The target is 8-oxo-dGTP diphosphatase from Actinomycetes.

Target sequence: MAEHVVAVAAIVADGRALLAHRHPDREWYPDCWDLVGGHIDPGERPVDALRRECREELGIEVQDPIAVPMPSSDPAVEVHGFVVSSWSGTPTNLAPDEHDDLRWFGPDELDSLRLADPAILPVLTRVLRAQVGTDPSRIPLDGG

Starting antibody Fv, with heavy (HC) and light (LC) chains each numbered sequentially: VH: QVQLQESGPGLVKPSQTLSLTCSFSGFSLSGFIVIGGWIRQPSGKGLEWLAYIRHNDFASYNPSLKSRLTISKDTSKNQVSLKITSVTAADTAVYFCAREIRHSFAYWGQGTLVTVSS VL: DIQMTQSTSSLSASVGDRVTITCRASQRILMFLAWYQQKPGKAVKLLIYYADKLESGVPSRFSGSGSGTDYTLTISSLQQEDFATYFCQQGFGATFTFGQGTKLEIK

All structures and binding effects here were computed, not measured.

Trial 1 swapped F to Y at HC position 32 and M to Y at LC position 31. The phenylalanine had rested against target R103 and F105, the methionine against target P118. The pair was predicted to make the binder less potent than the starting baseline. HC Y32 added a hydrogen bond to target E109, while LC Y31 left P118 for S73, a loss that may have outweighed the gain.

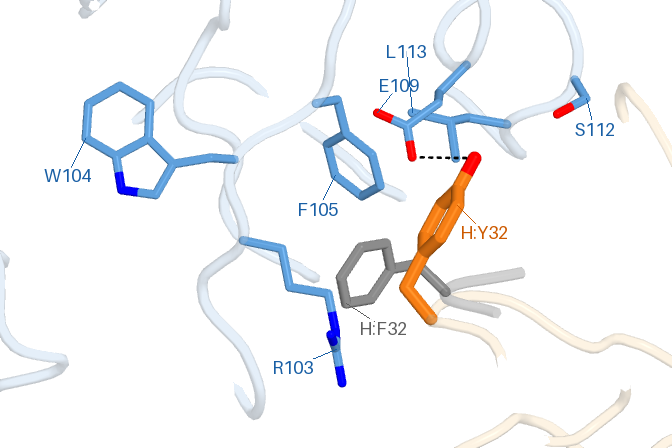
F to Y at HC position 32, old side chain gray and new orange, with target residues including R103, F105 and E109 in blue. In every panel, a dashed line is a polar contact in that particular model; the text follows the consensus of the predictions, so the two can differ.

Trial 2 swapped R to T at HC position 54 and Y to F at LC position 50. The arginine had touched target H21 and formed salt bridges with D31 and D100; the tyrosine had touched target P118. Modelled binding fell far below the baseline. No reliable pose emerged. Losing the salt bridges was a plausible cause, though neither swap was tested alone.

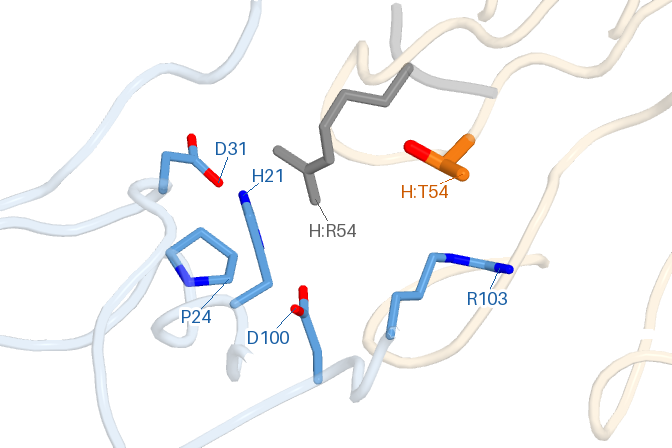
R to T at HC position 54, with target H21, D31 and D100.

Trial 3 swapped F to I at HC position 58, which had contacted target P24, and R to Y at HC position 102, which had touched target S112 and paired with D111. Scoring placed the variant far below the baseline. Its binding geometry was uncertain, but the lost charge pairing may have mattered.

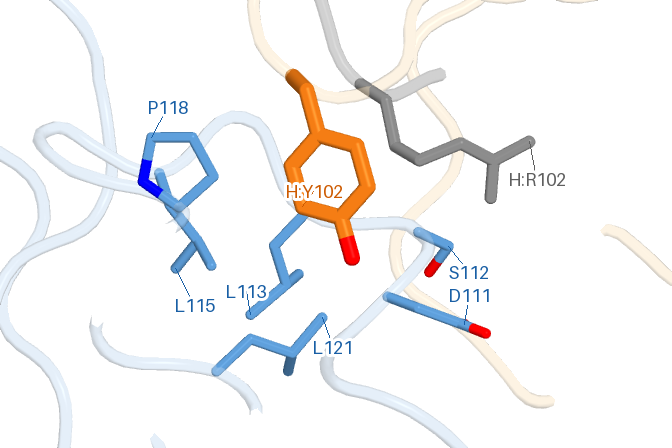
R to Y at HC position 102, with target D111 and S112.

Trial 4 swapped M to L at LC position 31, which lay against target P118. Predicted potency was about equal to the baseline, which stayed. Leucine kept that contact, suggesting that one medium-sized hydrophobic side chain could stand in for another.

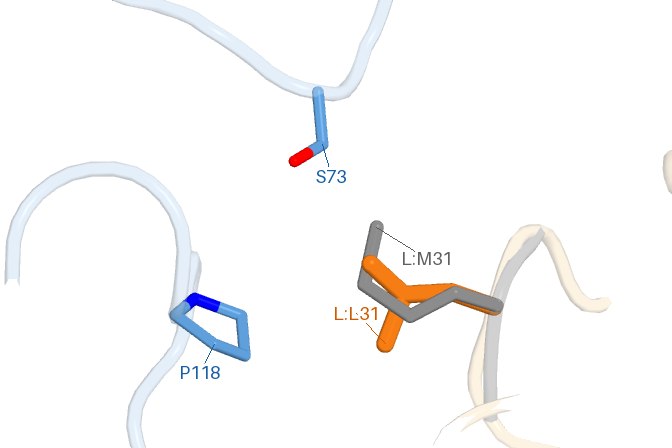
M to L at LC position 31, with target S73 and P118.

Trial 5 swapped Y to T at LC position 50, another partner of target P118. In the model, binding dropped far below the baseline, and the complex could not be placed confidently. Aromatic rings stack well on proline, and threonine was probably too small to substitute.

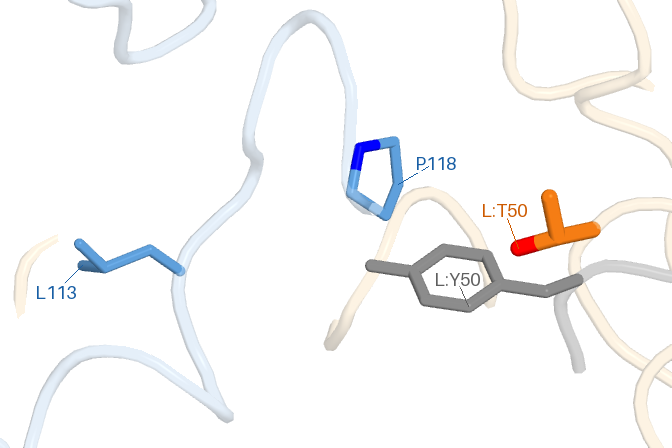
Y to T at LC position 50, with target L113 and P118.

Trial 6 swapped H to E at HC position 55 in CDR-H2, where histidine had packed against and hydrogen-bonded to target R103. The prediction put it above the baseline, and it was carried forward. Glutamate formed a salt bridge with R103, likely a better match for that positive charge than a mostly neutral histidine.

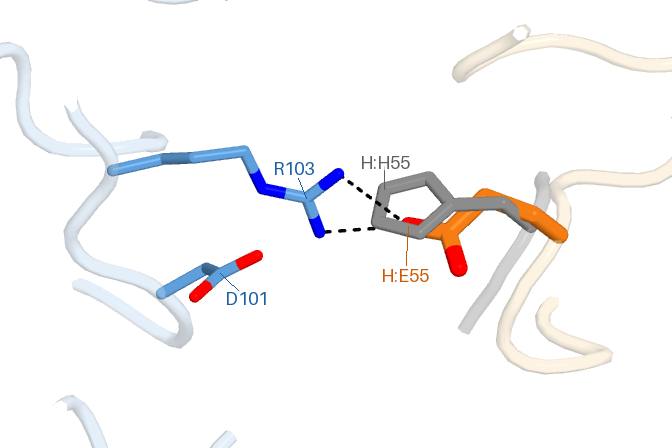
H to E at HC position 55, with target D101 and R103.

Trial 7 swapped R to I at HC position 102, the partner of target D111 and S112, and G to T at LC position 93, whose backbone had hydrogen-bonded to target R114. The binder was predicted to be far less potent than the new baseline. There was no dependable pose, but this second removal of HC R102 again hinted that its salt bridge mattered.

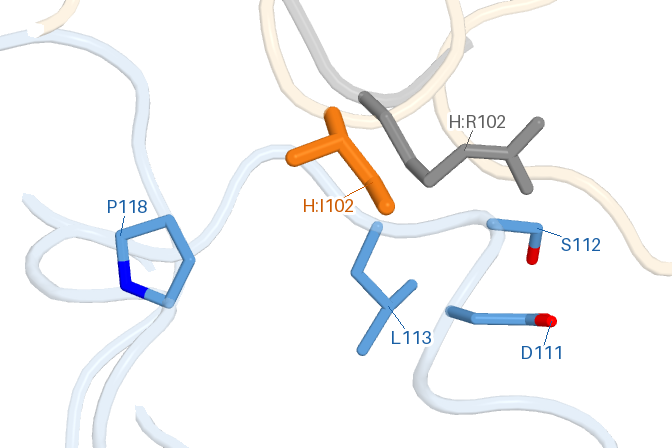
R to I at HC position 102, with target D111 and S112.

Trial 8 swapped E to W at HC position 100 and H to L at HC position 103, both in CDR-H3. The glutamate had formed a salt bridge with target R114; the histidine had touched R114 and hydrogen-bonded to the target L115 backbone. Computed binding moved sharply down from the baseline. The pose was unresolved, though hydrophobic replacements presumably deprived R114 of its polar surroundings.

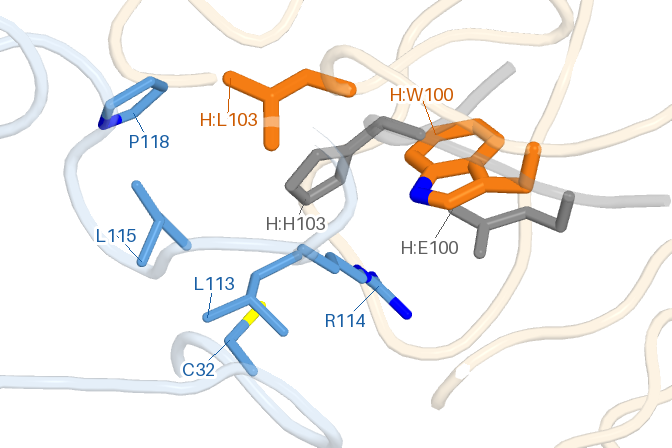
E to W at HC position 100 and H to L at HC position 103, with target R114 and L115.

Trial 9 swapped R to V at HC position 54, which had engaged target H21, D31 and D100, and F to R at HC position 58, which had touched target P24 and D31. The variant scored far below the baseline. HC V54 made no stable contact, while HC R58 kept P24 and took over both salt bridges. Relocating the charge apparently was not enough, perhaps because the H21 contact vanished and HC R102 slipped off target S112.

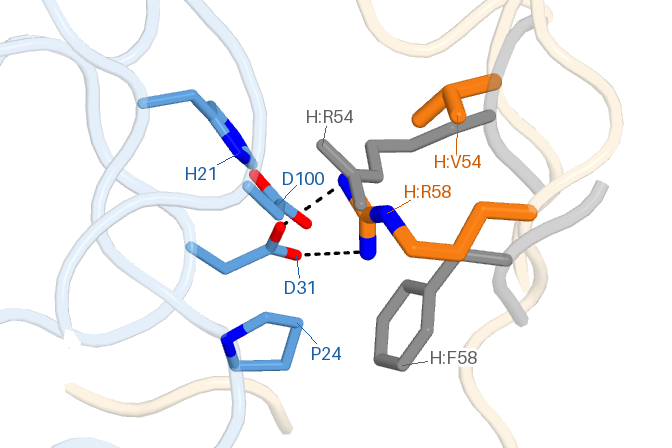
R to V at HC position 54 and F to R at HC position 58, with target H21, P24, D31 and D100.

Trial 10 swapped M to I at LC position 31, against target P118, and G to E at LC position 91, which had only grazed target R114. Predicted potency rose above the baseline, and both swaps were kept. LC I31 touched target S73 and P118, and LC E91 formed a salt bridge with R114, although LC G93 lost its backbone bond there. Complementing the arginine's charge may have helped, but neither swap was isolated.

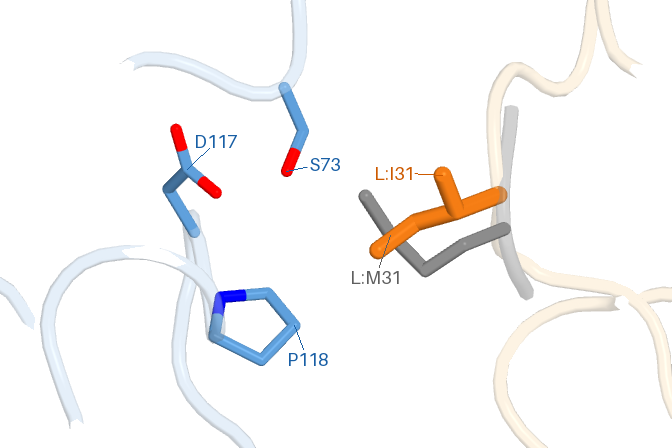
M to I at LC position 31, with target S73 and P118.

Trial 11 swapped Y to N at LC position 50 and F to L at LC position 92, whose rings had met target P118 and Y29 respectively. Modelled binding sank far below the baseline. LC N50 scarcely reached P118 and LC L92 had no lasting contact, suggesting that the smaller side chains could not replace aromatic packing.

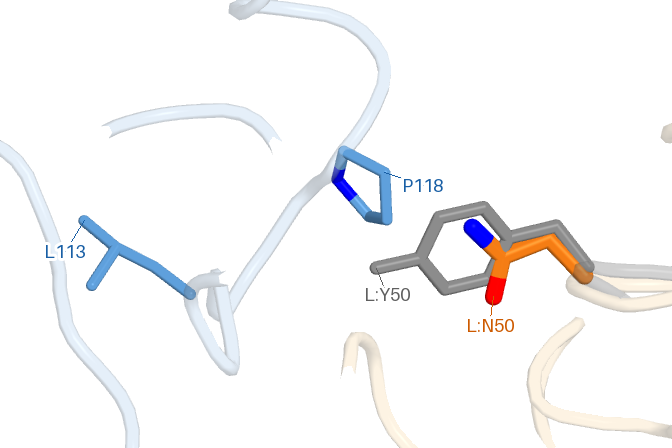
Y to N at LC position 50, with target L113 and P118.

Trial 12 swapped I to L at HC position 101, which had touched target S112, and E to G at LC position 91, the partner of target R114. Scoring placed the pair below the baseline. Leucine still touched S112, so the missing salt bridge was the likelier cause, even though LC G93 regained its bond to R114.

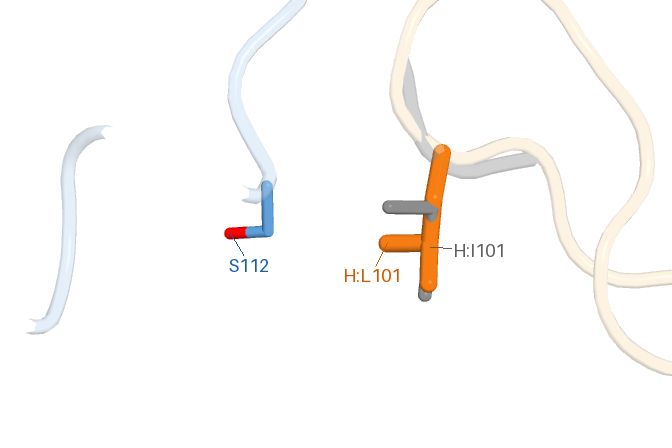
I to L at HC position 101, with target S112.

Trial 13 swapped S to R at HC position 60, which had lacked a stable contact, and G to N at LC position 93, which had brushed target P30. The binder was predicted to be more potent than the baseline, and both swaps were kept. HC R60 hydrogen-bonded to the target P24 backbone, while LC N93 only skimmed target E27, Y29 and P30. Arginine's longer reach offered a plausible explanation, though the two effects were not separated.

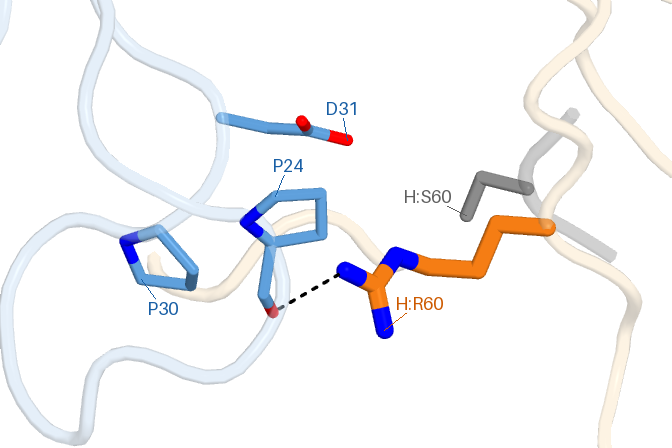
S to R at HC position 60, with target P24, P30 and D31.

Trial 14 swapped R to L at HC position 60, bonded to the target P24 backbone, and I to M at LC position 31, against target P118. Computed binding moved down from the baseline. LC M31 kept P118, but HC L60 lost the hydrogen bond and lay against target D31, probably a poor neighbour for a hydrophobic side chain.

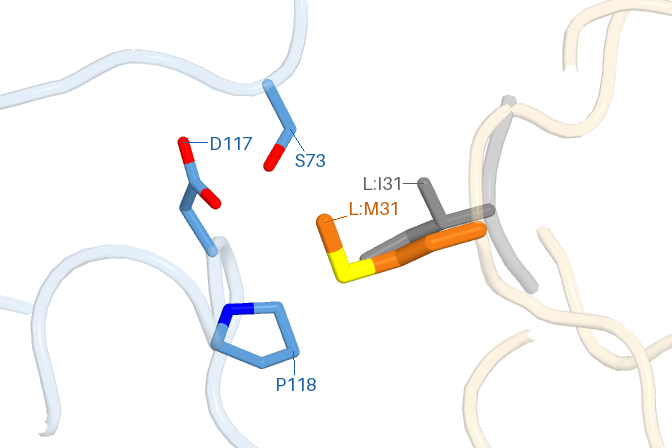
I to M at LC position 31, with target S73 and P118.

The best design came from trial 13 and was predicted to bind far better than the start, with a confidently modelled interface. It carried HC E55 and R60 and LC I31, E91 and N93.

Final sequence: VH: QVQLQESGPGLVKPSQTLSLTCSFSGFSLSGFIVIGGWIRQPSGKGLEWLAYIRENDFARYNPSLKSRLTISKDTSKNQVSLKITSVTAADTAVYFCAREIRHSFAYWGQGTLVTVSS VL: DIQMTQSTSSLSASVGDRVTITCRASQRILIFLAWYQQKPGKAVKLLIYYADKLESGVPSRFSGSGSGTDYTLTISSLQQEDFATYFCQQEFNATFTFGQGTKLEIK

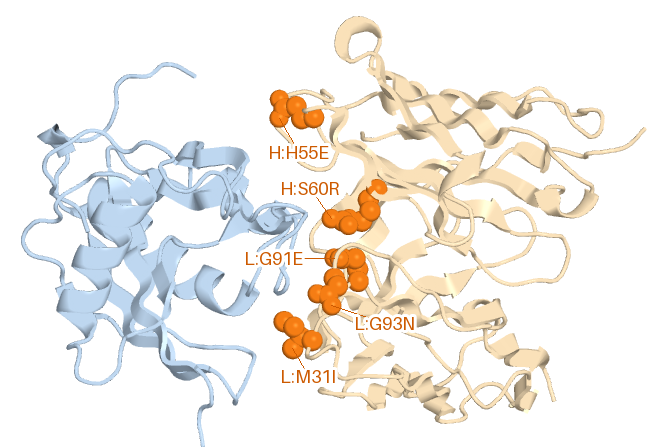
The final complex, target pale blue and binder pale orange, with side chains that differ from the start as orange spheres.

Overall, the predictions favored well-placed complementary charges: arginine at HC 54 for target D31 and D100, arginine at HC 102 for D111, and glutamates at HC 55 for R103 and LC 91 for R114. They also favored keeping HC E100 and H103 around target R114, and a long hydrogen-bond donor at HC 60. For packing, they preferred tyrosine at LC 50 and a medium-sized hydrophobic residue at LC 31 against target P118, with phenylalanines at HC 58 and LC 92 against target P24 and Y29.

They argued against removing or relocating those charges, shrinking the aromatics, or putting tyrosine at LC 31. Only HC 55, LC 31 and LC 50 were ever changed alone, so the other preferences rested on paired swaps and were less certain.